The target is the PrcB C-terminal domain-containing protein from Tamilnaduibacter salinus.

Target sequence: MIRIRWFAGLLASAALTGCAAIGSSGPVVTASLSSSHCGFTAEGLTLVSSESDWQQLQQDRVGALPPWPARDDRSMLVISMGERPTGGYSIEMRDARIRDELLVIDVLVERPGDGMVSQALTTPCAILNVPSEGWDEVVVKDKTDNLFYQKL

Starting nanobody, numbered sequentially: QVQLVESGGGLVQAGGSLRLACIASGRTSSIDIMAWFRQAPGKEREFVAAIVVRRGLPYYGESVKGRFTISRDNAKNTVYLQMNRLKPEDTAVYFCAADENGYVSEFWPDNADFWGQGTQVTVSS

Every structure and verdict here is computed, and none comes from an experiment.

What do E106S and D110P do to the starting nanobody, our first template? In CDR3, Glu106 forms a salt bridge with target Arg111 and a backbone hydrogen bond with target Leu147. Asp110 has no steady contact.

Prediction: The pair is predicted to be tolerated, and the template stands. Ser106 keeps the backbone bond, and binder Phe107 gains packing on target Phe148. The lost salt bridge appears dispensable.

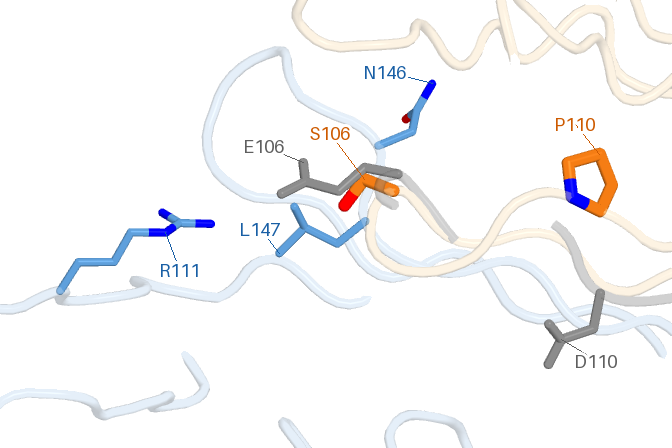
E106S and D110P near target Arg111, Asn146 and Leu147, with old side chains gray, new ones orange and target residues blue. The close-ups each come from a single predicted structure, whose polar contacts are dashed; the text counts only contacts that most of the models share.

How does a mutant with P58T and G102N fare? Pro58 in CDR2 and Gly102 in CDR3 hydrogen-bond through their backbones to target Asn146 and Lys151, respectively.

Prediction: It is far less likely to bind, by the model. Both bonds survive, but Asn102 presses against target Lys151, which loses its salt bridge to binder Asp32. A side chain at 102 may disturb that pairing, though P58T could also contribute.

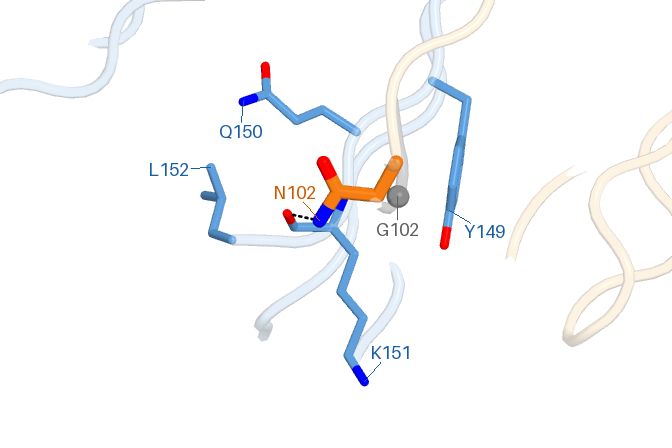
G102N beside target Tyr149, Gln150, Lys151 and Leu152.

What happens with D32W and L57G? Asp32 in CDR1 lies against target Lys151 and pairs with its charge, while Leu57 in CDR2 packs on target Val139.

Prediction: The replacements are predicted to be severely damaging, and the model cannot place the mutant with confidence. Losing either the charge pair or the hydrophobic contact could be responsible.

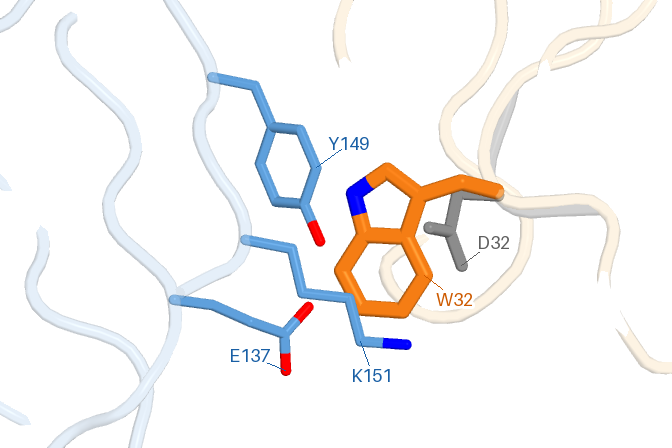
D32W laid onto the template's pose, near target Glu137, Tyr149 and Lys151.

What about V104I with W108G, both in CDR3? Val104 rests on target Tyr149 and pairs with its backbone. Trp108 makes no lasting contact.

Prediction: This mutant is superior by the score and becomes the template. Ile104 keeps both interactions, and binder Glu106 gains a salt bridge to target Arg84, though binder Ile33 leaves target Tyr149. Isoleucine may fit the ring better, or removing tryptophan may let the loop settle.

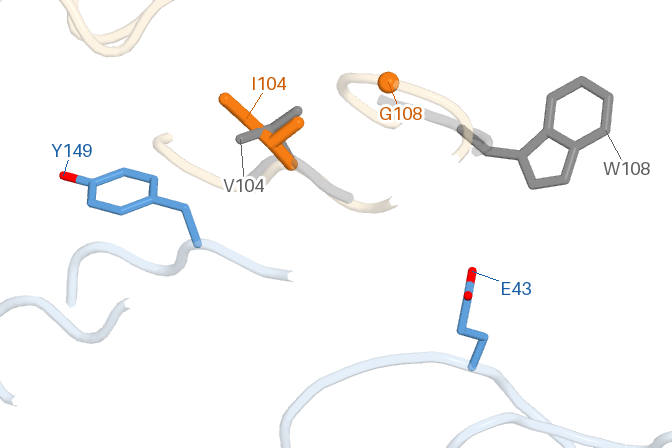
V104I and W108G with target Glu43 and Tyr149.

How do D32I and I104Y compare with this template? Asp32 supplies the salt bridge to target Lys151, and Ile104 packs on target Tyr149.

Prediction: The mutant is predicted to bind more weakly and is dropped. Ile32 still touches the lysine but cannot pair with its charge. Tyr104 keeps the backbone bond while shifting its packing to target Leu147. Either change could explain the decline.

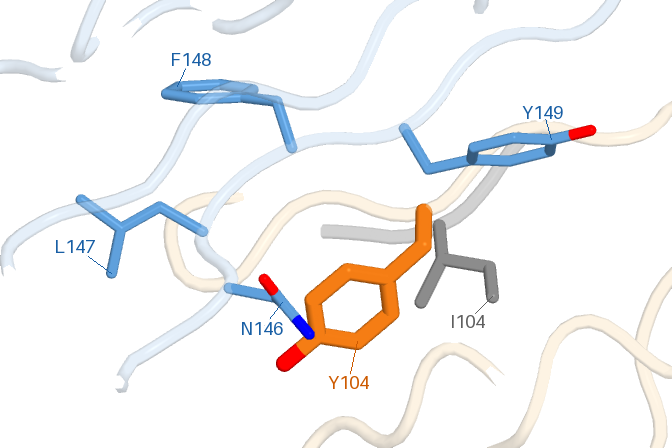
I104Y among target Asn146, Leu147, Phe148 and Tyr149.

What follows from S105E and F107H in CDR3? Ser105 hydrogen-bonds to target Glu43 and touches target Phe148, while Phe107 lies against the same glutamate.

Prediction: The score is essentially level, so the template stays. Glu105 keeps the Phe148 contact but brings a like charge near Glu43, which His107 only grazes. New hydrogen bonds, from binder Tyr103 to target Leu45 and binder Glu106 to target Glu43, may compensate.

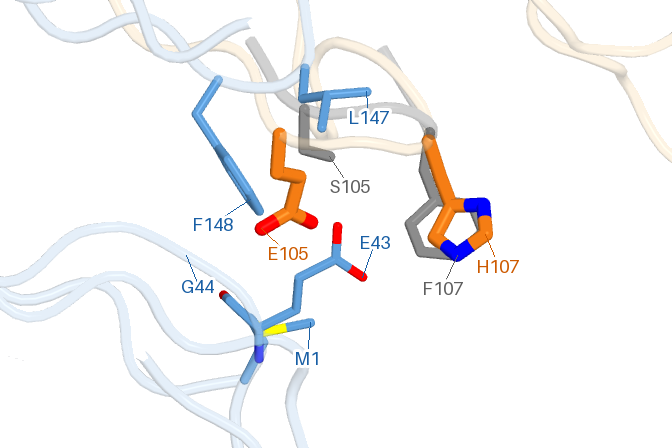
S105E and F107H near target Glu43, Gly44, Leu147 and Phe148.

What if E106R is combined with F107G? Glu106 bonds to the backbone of target Leu147 and pairs with target Arg84 and Arg111, but sits near the like charge of target Glu43. Phe107 packs on that glutamate.

Prediction: The mutant is about as likely to bind, by the model, and is not kept. Arg106 pairs with Glu43 but now faces both arginines, and Gly107 has no steady contact. In this mixed patch, either charge seems to bring both attraction and repulsion.

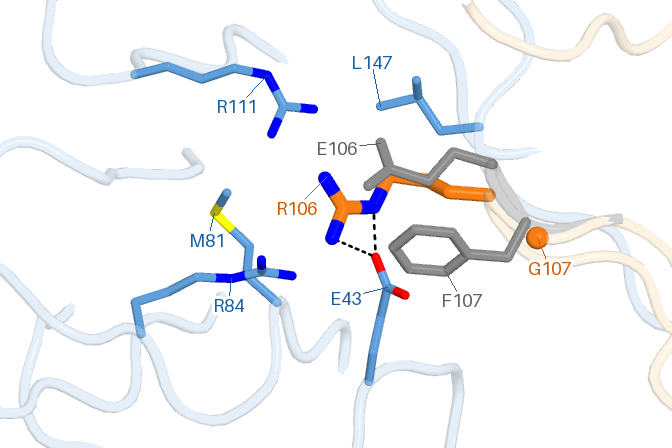
E106R and F107G with target Glu43, Arg84, Arg111 and Leu147.

How does the binder respond to R55Y and Y103N? Arg55 in CDR2 forms a salt bridge with target Glu137, packs on target Leu102 and hydrogen-bonds to the backbone of target Asp100. Tyr103 in CDR3 covers target Gly44 and Gln150.

Prediction: This mutant is far inferior by the score. Tyr55 still packs and hydrogen-bonds to Glu137, but the salt bridge and Asp100 bond are gone. Asn103 no longer reaches Gly44. Both the missing charge and the missing ring are plausible causes.

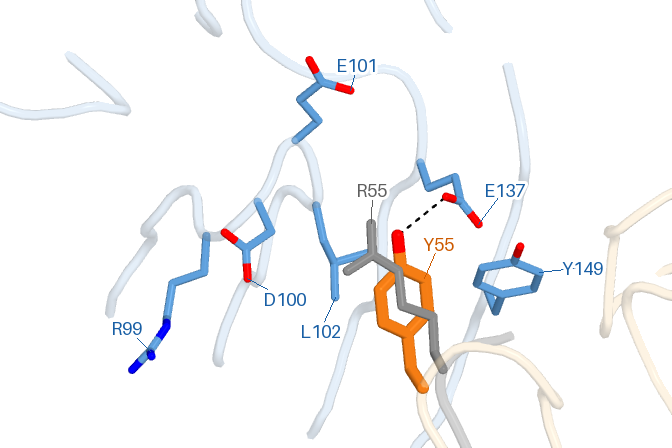
R55Y near target Asp100, Leu102, Glu137 and Tyr149.

What is the effect of L57G with G102S? Leu57 covers target Val139, and Gly102 pairs with the backbone of target Lys151.

Prediction: Binding is predicted to be much weaker, with no reliable placement on the target. Both mutants carrying L57G end this way, suggesting that the leucine's packing matters, although each has a second replacement.

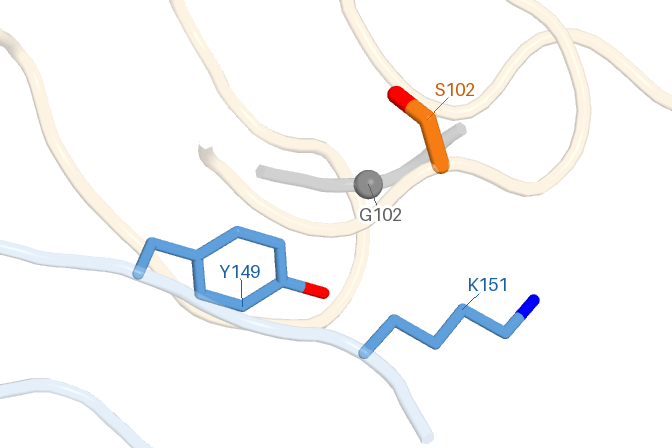
G102S laid onto the template's pose, beside target Tyr149 and Lys151.

And if G102S comes with R55Q? Gly102 again starts beside target Lys151, while Arg55 engages target Asp100, Leu102 and Glu137.

Prediction: The combination is predicted to be strongly damaging. Gln55 holds only Glu137, without a salt bridge. Ser102 gains a backbone bond to target Gln150 and packs on Lys151, which separates from binder Asp32. Losing charge pairs at both sites is a likely cause.

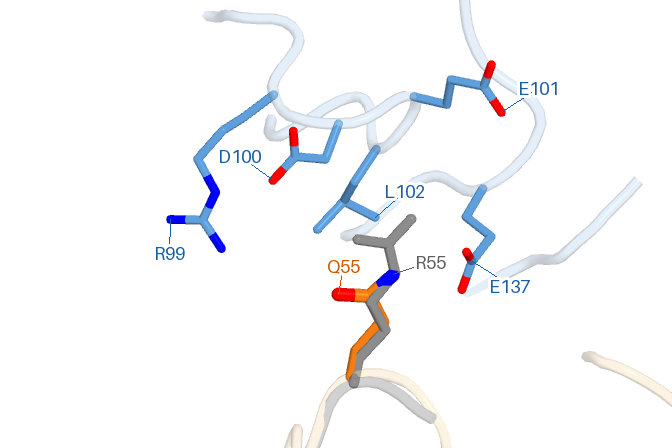
R55Q with target Arg99, Asp100, Leu102 and Glu137.

What do E106S and F107S do together? Glu106 lies among target Glu43, Arg84 and Arg111 and bonds to the backbone of target Leu147. Phe107 rests on Glu43.

Prediction: The mutant is predicted to bind more tightly and takes over as the template. Ser106 trades the old contacts for a hydrogen bond to Glu43, Ser107 has no steady partner, and binder Ile33 returns to target Tyr149. A neutral hydroxyl may suit the mixed charges. However, E106S brought no gain alongside D110P, so any benefit seems to depend on its surroundings.

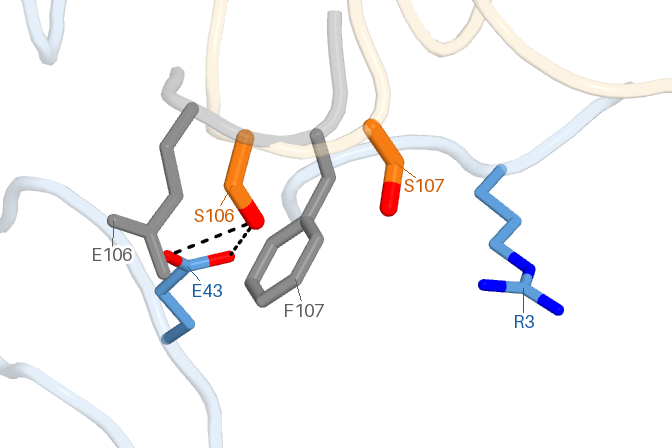
E106S and F107S near target Arg3 and Glu43, with the earlier binder laid onto the mutant's pose.

Where do I104V and D110P lead? Ile104 packs on target Tyr149 and pairs with its backbone, whereas Asp110 has no regular partner.

Prediction: The mutant is inferior by the score and is set aside. Val104 keeps both interactions, but binder Ser106 swaps its bond to target Glu43 for a backbone bond to target Leu147. The contacts do not clearly explain the decline.

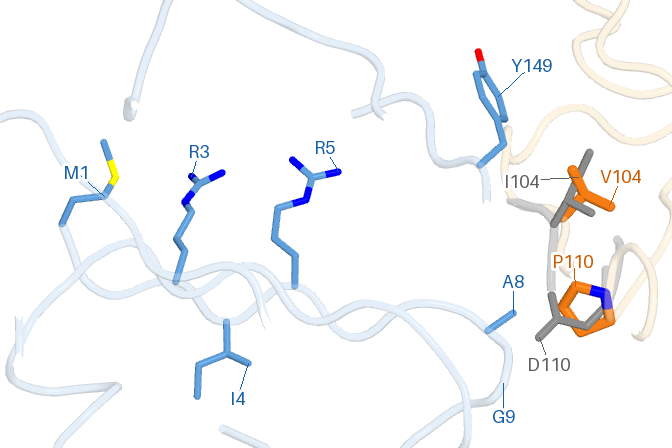
I104V and D110P with target Tyr149 and residues near the target's N terminus, including Arg3 and Arg5.

How about G102A with D110Y? Gly102 makes its backbone bond to target Lys151, and Asp110 has no steady contact.

Prediction: By the model, this mutant is less likely to bind. Tyr110 finds no partner. Ala102 packs on target Tyr149 and Lys151, while binder Asp32 and Ile33 lose their contacts. As with asparagine and serine, a side chain at 102 accompanies loss of the Asp32 salt bridge, suggesting that even a methyl group crowds this spot.

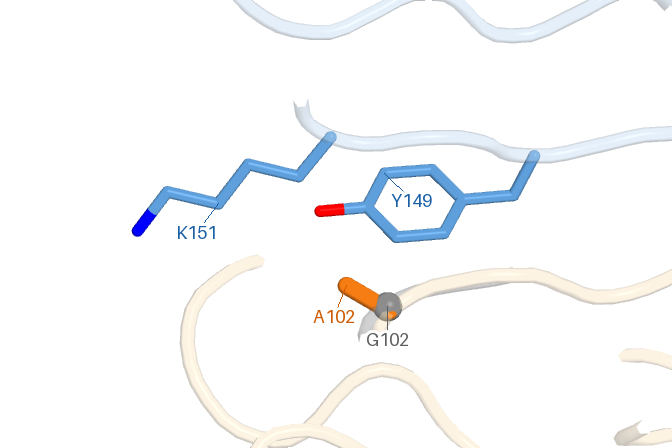
G102A beside target Tyr149 and Lys151.

What comes of S105G and A112P in CDR3? Ser105 packs on target Phe148, and Ala112 has no lasting contact.

Prediction: The pair is predicted to be advantageous and enters the template. Gly105 only brushes the target, and Pro112 has no steady contact. However, binder Tyr103 now packs on target Gly44 and Phe148, and binder Gly102 adds a backbone bond to target Gln150. Glycine may make room, or proline may steady the loop.

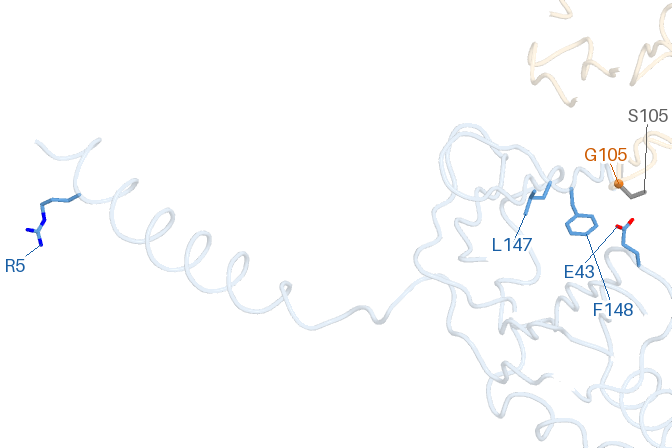
S105G near target Arg5, Glu43, Leu147 and Phe148.

What happens with V52W and I104Y? Val52 in CDR2 and Ile104 in CDR3 both pack on target Tyr149.

Prediction: The mutant is far less likely to bind, by the model, which finds no dependable pose. The added aromatic bulk probably overfills the space around Tyr149, though neither replacement is tested alone.

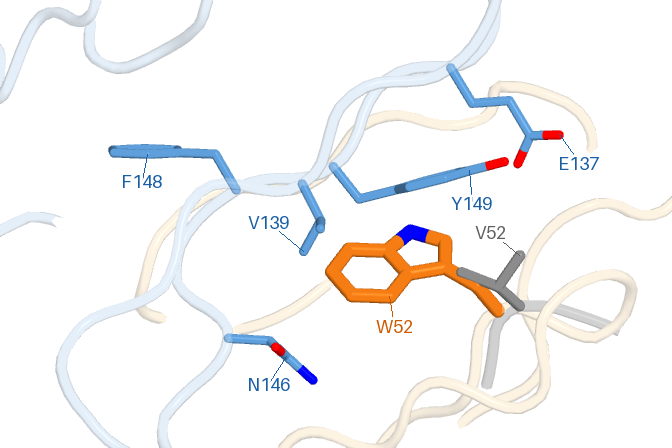
V52W with target Glu137, Val139, Phe148 and Tyr149.

How do Y59L and I104V fare? Tyr59 in CDR2 lies along the target strand from Asn146 to Tyr149 and hydrogen-bonds to the backbone of target Phe148. Ile104 packs on target Tyr149.

Prediction: These replacements are predicted to be tolerated, leaving the template unchanged. Leu59 loses the hydrogen bond and the contact with target Leu147, and Val104 keeps only its backbone bond. The remaining hydrophobic cover from leucine may be enough.

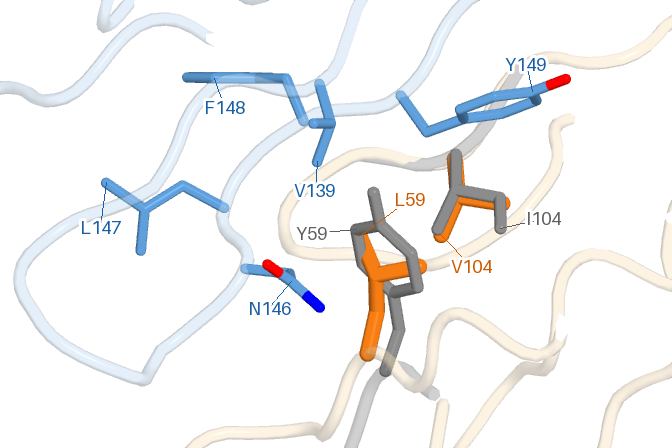
Y59L and I104V with target Val139 and Asn146 through Tyr149.

The best design carries V104I, S105G, E106S, F107S, W108G and A112P. It is far superior to the starting nanobody by the score, and its interface is modelled with confidence.

Final sequence: QVQLVESGGGLVQAGGSLRLACIASGRTSSIDIMAWFRQAPGKEREFVAAIVVRRGLPYYGESVKGRFTISRDNAKNTVYLQMNRLKPEDTAVYFCAADENGYIGSSGPDNPDFWGQGTQVTVSS

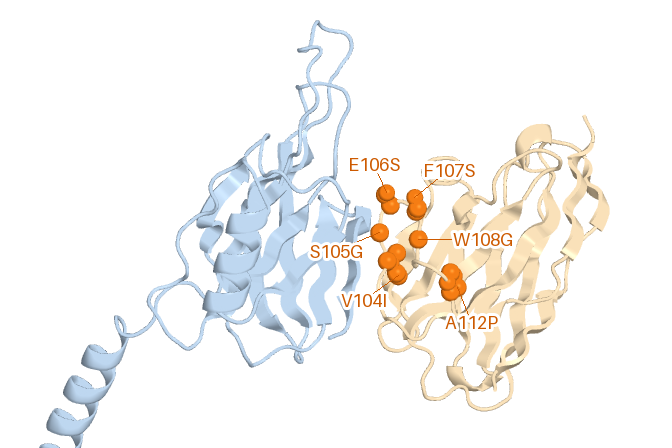
The whole final complex, with the target pale blue, the binder pale orange and side chains that differ from the start as orange spheres.

The predictions favor a binder that pairs its backbone with the target strand from Asn146 to Lys151, through binder positions 58, 102 and 104. Moderate hydrophobic side chains suit the cover over target Tyr149 (binder Ile33, Val52 and Ile104) and target Val139 (binder Leu57). Binder Tyr59 and Tyr103 add broad packing, though leucine appears acceptable at 59. Charge pairs flank this core: binder Asp32 with target Lys151, binder Arg54 and Arg55 with target Glu137, and binder Lys65 with target Asp145. The best design keeps binder positions 105 to 108 small and neutral, with Ser106 hydrogen-bonding to target Glu43.

Because every mutant carries paired replacements, single-position lessons remain inferences. With that caution, the predictions favor avoiding any side chain at binder position 102, loss of charge at 32 or 55, glycine at 57, and large aromatic rings at 52 or 104.